The binder covered a patch of the target, a phage-related protein from Eubacteriales, formed by a strand with backbone available for hydrogen bonding, a cluster of hydrophobic side chains, and a loop containing a proline and two threonines. All structures and binding effects described here were computed, and none of the binders was made or assayed.

Target sequence: MQTLIKFGSFTPISPRSYAVQRSDLDSEDSGRSETGKMFRNRIRAGVYKIQVTWRVNRSQLSAIANAISPDSFSATFFDPTTASTKTCTMYAGDRSATMVLNADTAAETLWDLSVNFIEY

Starting minibinder, 64 residues: GRIPLPRLEPSGAPLMLEFARRGVVFKYEGEEGRFYADIEDEELEREFRRRYERWEEEERRRRQ

Structure prediction before any mutation:
């Protein structure tokens, strides 16, 4: 199984779901208007946004949470648009954990951990 | 709709990046073990499907 995303030297388990998006809505370089006077948000570069859901037990959840706890971190991930691996500095935006299986022990209880990663 | 992406190769980057700029999101589902494009706009979906399938067919021939 190809690794879809890792954080520095930490490689989490394979995601249950993984989505890559670029937020480059201002990428019409060749079609730029020449009217000149209008304010343009031309400094808005395309950035990666990656949504990941892992299905994890308590130990796995803790390991991922620790890896993404810094204000920013290095993420190495597979970009399906170029079919290549990319590395960039990212931060964790919205995150949530939803119980999927309420097991007899906390260690065996399963969670869906969802995190939105955003390139900085 | 969902368009499966059985082939992902660097040669497809111009196509894939164009549609990413137009808002297409590329997703992976672990139970299916594959990527797909999730496109709500039907005209955009038909355009992407036609161009992806053409590229995929040409790529398959090239590697044979």
């Amino acid at each position: 199984m190809q690794t879809l995303i890792k954080f520095g030297s930490f490689t989490p388990i394979s995601p249950r779901s993984y989505a890559v998006q670029r937020s480059d809505l201002d990428s019409e370089d060749s079609g730029r208007s020449e009217t000149g006077k209008m304010f343009r948000n031309r400094i808005r570069a395309g950035v990666y946004k990656i949504q990941v859901t892992w299905r994890v037990n308590r130990s796995q959840l803790s390991a991922i949470a620790n890896a993404i706890s810094p204000d920013s971190f290095s993420a190495t991930f597979f970009d399906p648009t170029t079919a290549s691996t990319k590395t960039c500095t990212m931060y964790a935006g919205d995150r949530s954990a939803t119980m999927v299986l309420n097991a007899d022990t906390a260690a065996e209880t399963l969670w869906d951990l969802s995190v939105n990663f955003i390139e900085y | 709709g969902r368009i499966p992406l059985p082939r992902l190769e660097p040669s497809g980057a111009p196509l894939m990046l164009e549609f990413a700029r137009r808002g297409v999101v590329f997703k992976y589902e672990g139970e299916e073990g594959r990527f797909y494009a999730d496109i709500e706009d039907e005209e955009l979906e038909r355009e992407f499907r036609r161009r992806y399938e053409r590229w995929e067919e040409e790529e398959r021939r090239r590697r044979q």

The binder's F26, Y28 and G30 made backbone hydrogen bonds with target V20, Y18 and R16, respectively. Binder F35 lay against target L4, Y18, F78 and P80, while the binder's first helix covered target T81 to A83. This design was the first lead. Below, residues belong to the binder unless marked as the target's.

## Variant 1

Combining M16->H with Y28->I produced a large predicted loss. In the helix, H16 kept methionine's contact with target T81 and added a hydrogen bond to the backbone of target P80. In the strand, I28 retained tyrosine's partners and reached target F78. Other contacts formed, but P10, L17 and F35 each lost one. The interface may have fitted less well overall, though neither replacement could be blamed individually.

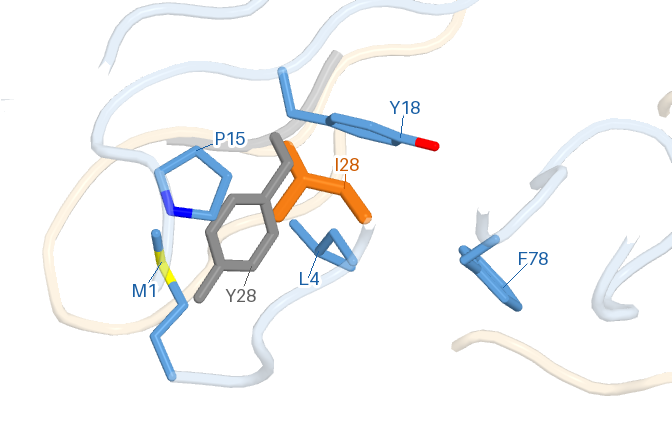
Y28->I, with the old side chain gray, the new one orange, and target residues including L4, Y18 and F78 blue. Dashes in these pictures mark polar contacts in a single prediction; the text follows the consensus of the predictions, so the two can differ.

## Variant 2

P10->K left predicted binding about the same. The helix proline had rested on target A83, whereas lysine only grazed target T82 to S84, suggesting that this contact contributed little. Proline was retained.

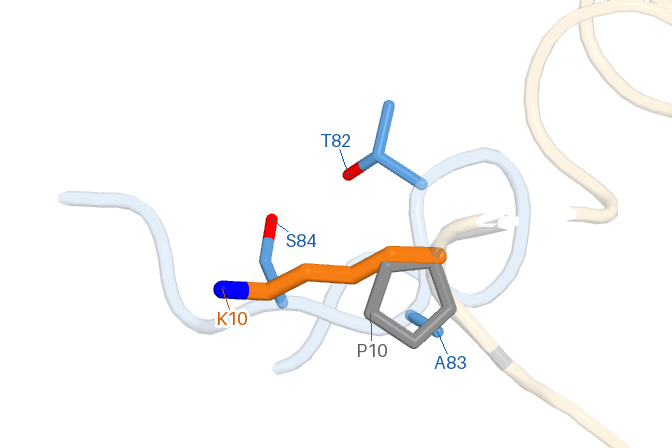
P10->K beside target T82, A83 and S84.

## Variant 3

With A13->Y, predicted binding was much weaker. The helix alanine had sat against target T82, and the variant had no reliable bound arrangement. A space suited to a methyl group probably could not hold an aromatic ring.

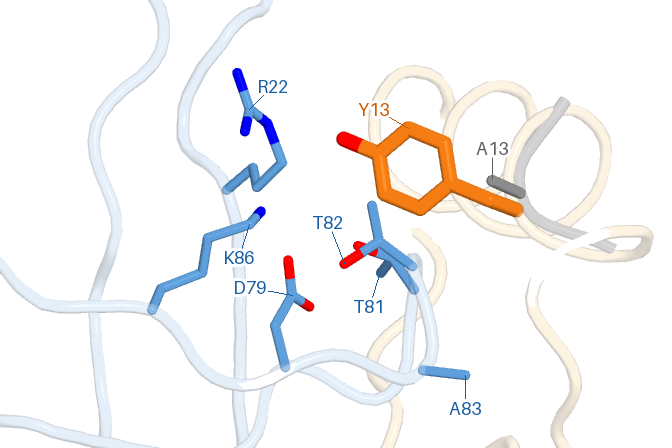
A13->Y overlaid on the earlier pose, near target T81, T82 and A83.

## Variant 4

E29->D and F35->M together gave a predicted loss. Strand position 29 remained peripheral. On another binder strand, M35 kept only target P80, giving up phenylalanine's contacts with target L4, Y18 and F78, and P10 left target A83. Losing the broad ring over this hydrophobic cluster was the likelier cause.

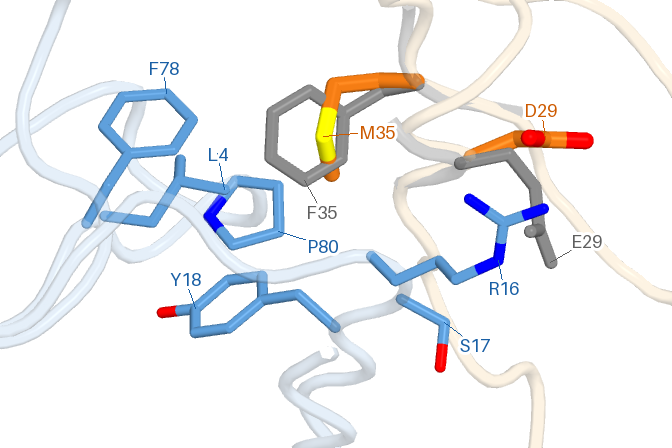
F35->M and E29->D with target L4, R16, Y18, F78 and P80.

## Variant 5

The pair A13->N and Y28->Q weakened predicted binding sharply. The binder could no longer be placed with confidence. Asparagine may have crowded target T82, while glutamine removed the ring that had covered target L4 and Y18. Either or both could have been responsible.

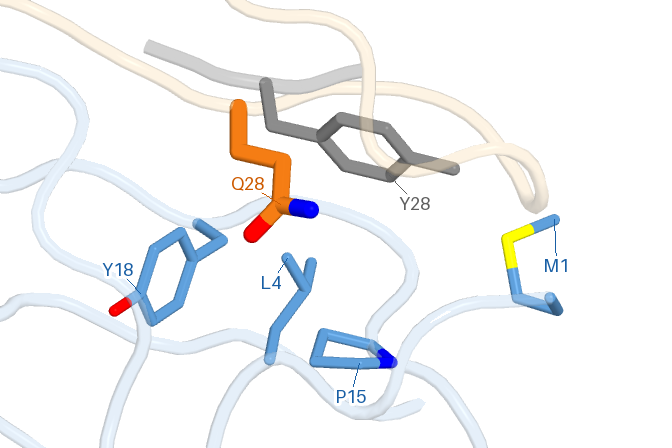
Y28->Q superimposed on the earlier pose, near target L4, P15 and Y18.

## Variant 6

E9->S made no appreciable difference to predicted binding and was not kept. The loop glutamate had only brushed target A83, and serine was similarly marginal beside target T82 and A83.

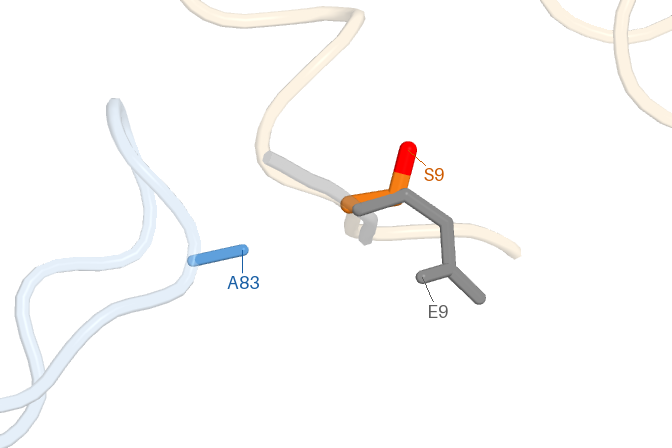
E9->S next to target A83.

## Variant 7

A13->L brought a large predicted loss. Alanine's contact with target T82 gave way to an uncertain placement of the binder. Since an aliphatic side chain fared as poorly as tyrosine, size seemed the likely constraint.

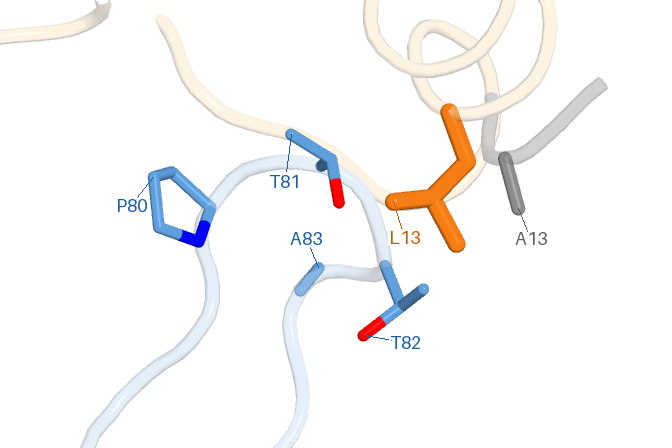
A13->L beside target P80 to A83.

## Variant 8

L17->I with F26->Y made predicted binding stronger, and this variant became the current lead. In the helix, I17 kept leucine's contact with target R22 but not those with target T81 and T82. Loop residue Y26 preserved both the backbone hydrogen bond to target V20 and the packing against target P80 and T81, where proline offers a good surface for an aromatic ring. The contacts did not explain the gain or show which replacement supplied it.

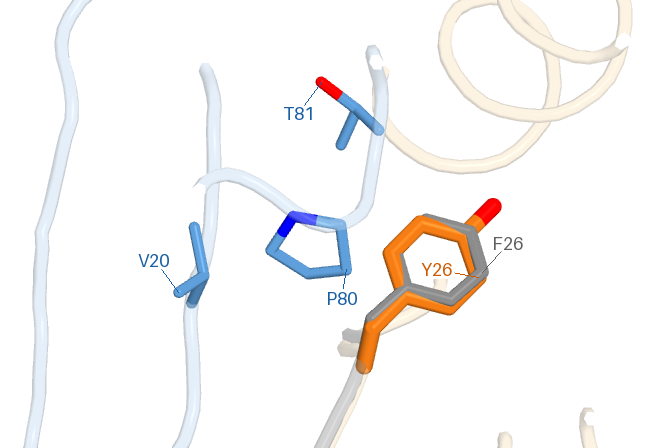
F26->Y with target V20, P80 and T81.

## Variant 9

After L8->I, predicted binding stayed level with the current lead. This loop position extended its reach from target F78 to target P80 and A83 as well. Meanwhile, I17 met target T81 and A13 left target T82. The wider contact brought no evident advantage, and leucine stayed.

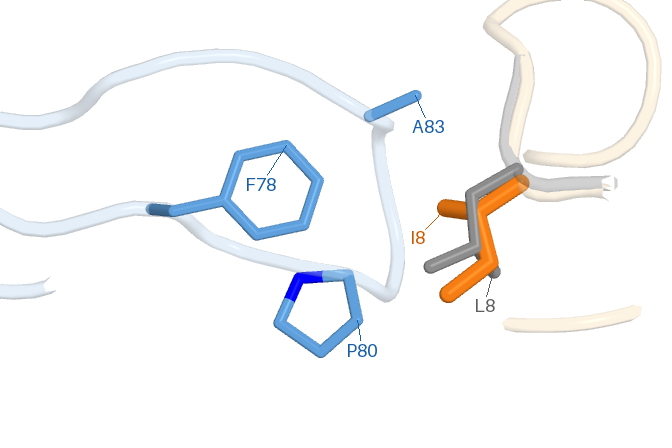
L8->I near target F78, P80 and A83.

## Variant 10

I17->D resulted in a predicted loss. Aspartate turned the packing against target R22 into a salt bridge and touched target T81, but Y26 lost its own contact with that threonine. The ion pair may not have repaid the cost of removing water from a carboxylate.

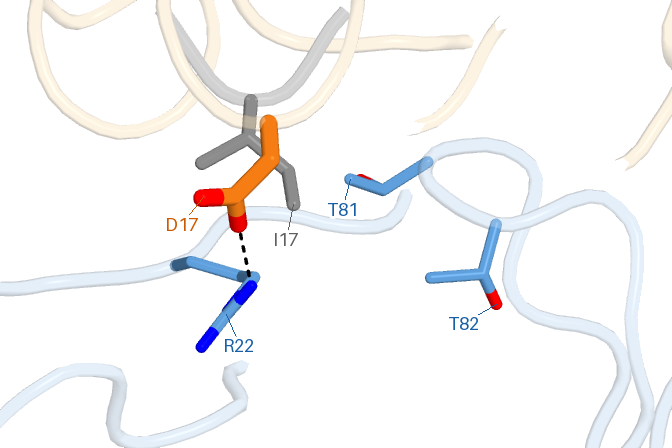
I17->D with target R22, T81 and T82.

## Variant 11

Introducing E9->S and A20->R made predicted binding far weaker. A20, in the helix, had lain at the fringe of target R22 and T81. Arginine found no stable partner, the binder shifted, and V25 lost target Q21. Because E9->S had been neutral earlier, the arginine was the main suspect, perhaps through its bulk or repulsion from target R22.

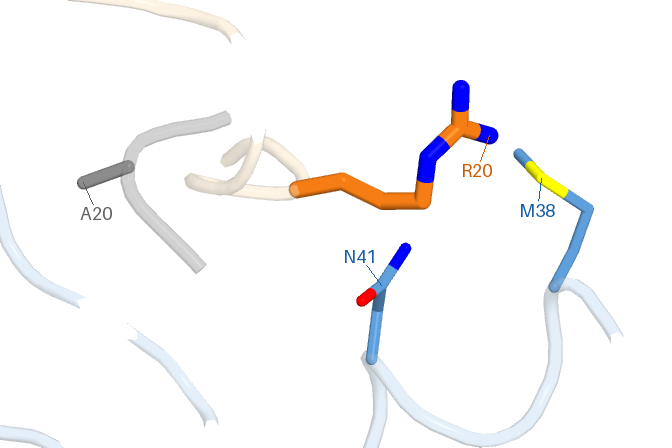
A20->R near target M38 and N41, with the old binder overlaid on the new pose.

## Variant 12

E31->R plus F35->D caused a large predicted loss. No dependable pose emerged. The first replacement reversed the charge of a loop residue that had formed a salt bridge with target R16, and the second substituted a carboxylate for the ring covering the hydrophobic cluster. Both were plausible liabilities, and their effects were not separated.

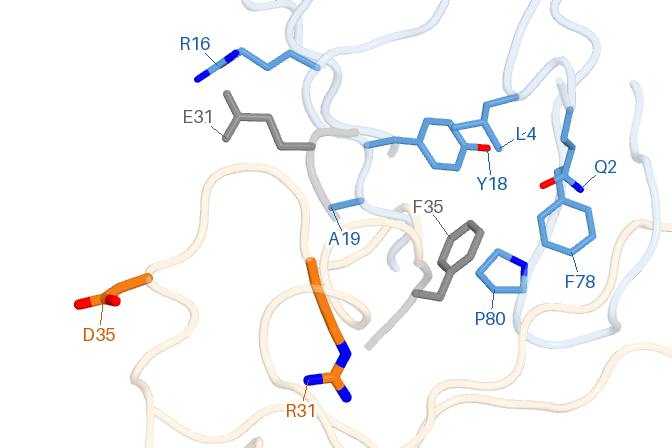
F35->D and E31->R laid over the earlier pose, with target L4, R16, Y18, F78 and P80.

## Variant 13

E29->K was essentially neutral for predicted binding and was not adopted. Glutamate had skimmed target R16 and S17, and lysine skimmed only the arginine. The side chain was probably too exposed for its charge to matter much.

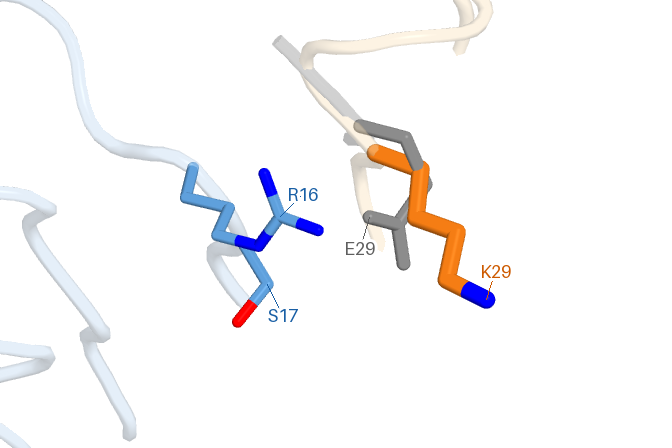
E29->K beside target R16 and S17.

## Variant 14

K27->Y yielded a predicted gain and joined I17 and Y26 in the current lead. The strand lysine had packed against target A19, whereas tyrosine only lightly touched target Y18 and A19. I17 gained target T81, and Y26 lost its backbone hydrogen bond to target V20. These contacts offered no clear explanation, although tyrosine's preference for strand conformations may have helped.

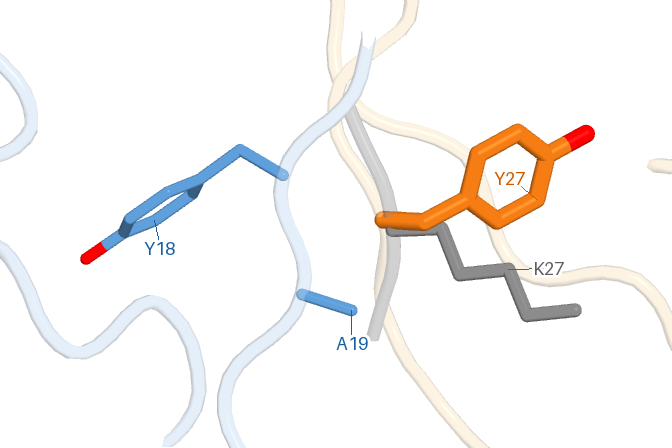
K27->Y alongside target Y18 and A19.

## Variant 15

With Y27->L and Y28->F, predicted binding became much weaker. The binder moved, L27 had no consistent partner, and I17 left target T81. F28 merely grazed target R16 and S17, having lost the packing on target L4 and Y18 and the backbone hydrogen bond to the latter. Keeping a ring at position 28 was not sufficient in this pair, but the missing hydroxyl could not be singled out.

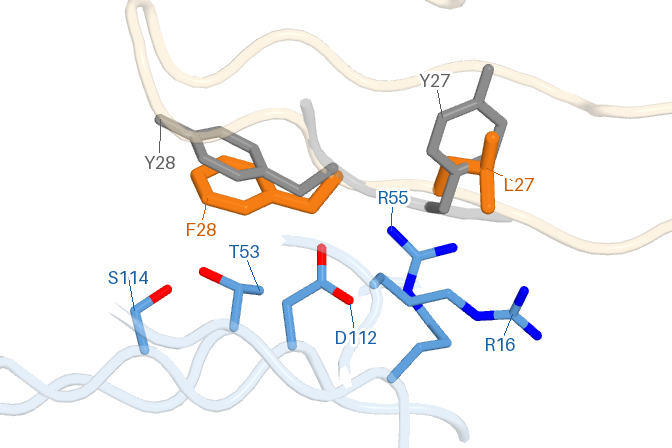
Y28->F and Y27->L near target R16, T53 and R55, with the old binder superimposed on the new pose.

## Variant 16

R21->A led to a predicted loss. Neither side chain at this helix position held a lasting contact with the target, although V25 lost target Q21. The effect was presumably indirect, perhaps involving the binder's own fold or charge.

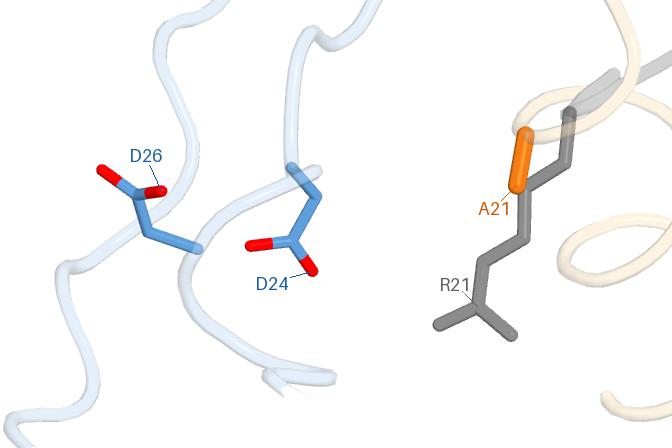
R21->A with target D24 and D26.

## Variant 17

Y26->E weakened predicted binding greatly. Tyrosine had covered target P80 and T81, and with glutamate the binder's position became uncertain. Since both phenylalanine and tyrosine had been accommodated, this surface appeared to prefer a ring to a flexible, charged side chain.

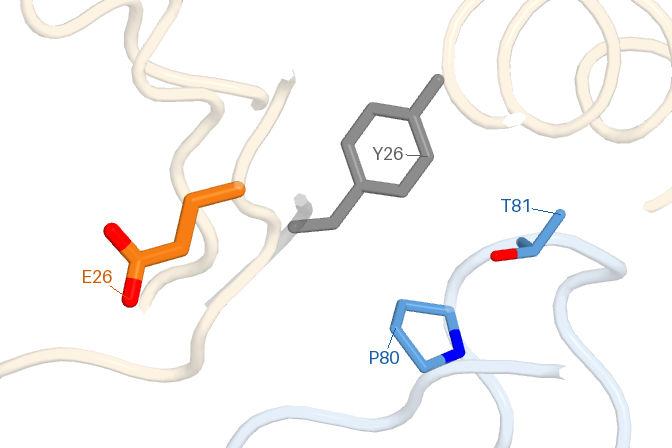
Y26->E overlaid on the earlier pose, beside target P80 and T81.

## Variant 18

M16->F together with E29->D left predicted binding roughly unchanged, and neither was carried forward. Phenylalanine rested on target T81 as methionine had, and position 29 stayed at the edge of target R16. This tolerance of D29 supported F35->M as the main source of the loss in variant 4.

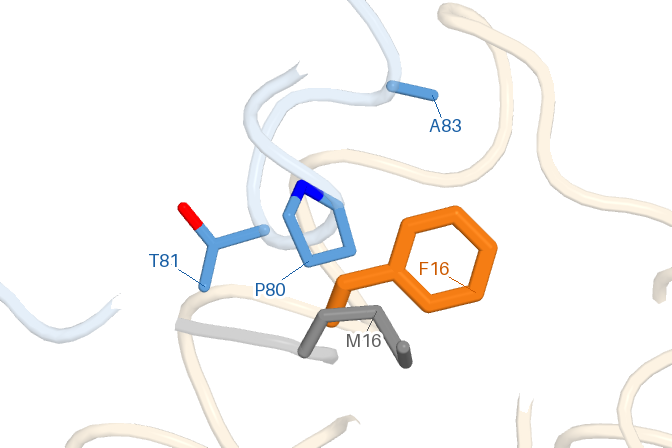
M16->F near target P80, T81 and A83.

## What the predictions favored

The best design was variant 14, carrying L17->I, F26->Y and K27->Y. Its predicted binding was much stronger than that of the starting design, and its interface was modelled with confidence.

Final sequence: GRIPLPRLEPSGAPLMIEFARRGVVYYYEGEEGRFYADIEDEELEREFRRRYERWEEEERRRRQ

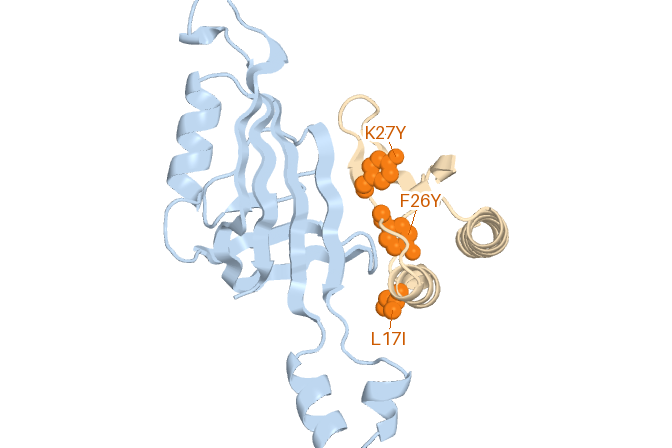
The final complex, with the target pale blue, the binder pale orange, and side chains that differ from the start as orange spheres.

The predictions favored an aromatic core: Y26 over target P80 and T81, Y28 against target L4 and Y18, and F35 across target L4, Y18, F78 and P80. Positions 28 and 35 were changed only alongside other replacements, so their requirements were less certain. Backbone hydrogen bonds from Y28 to target Y18 and from G30 to target R16 aligned the binder with the target strand.

In the helix, the preference was for a small alanine at position 13 against target T82, with hydrophobic side chains at 16 and 17 against target T81. Y27 and R21 were also favored despite little direct contact, while positions 8, 9, 10 and 29 tolerated some variation. The predictions argued against bulk at 13, acidic residues at 17 or 26 and, more tentatively, arginine at 20 or 31 and removal of the rings at 28 or 35.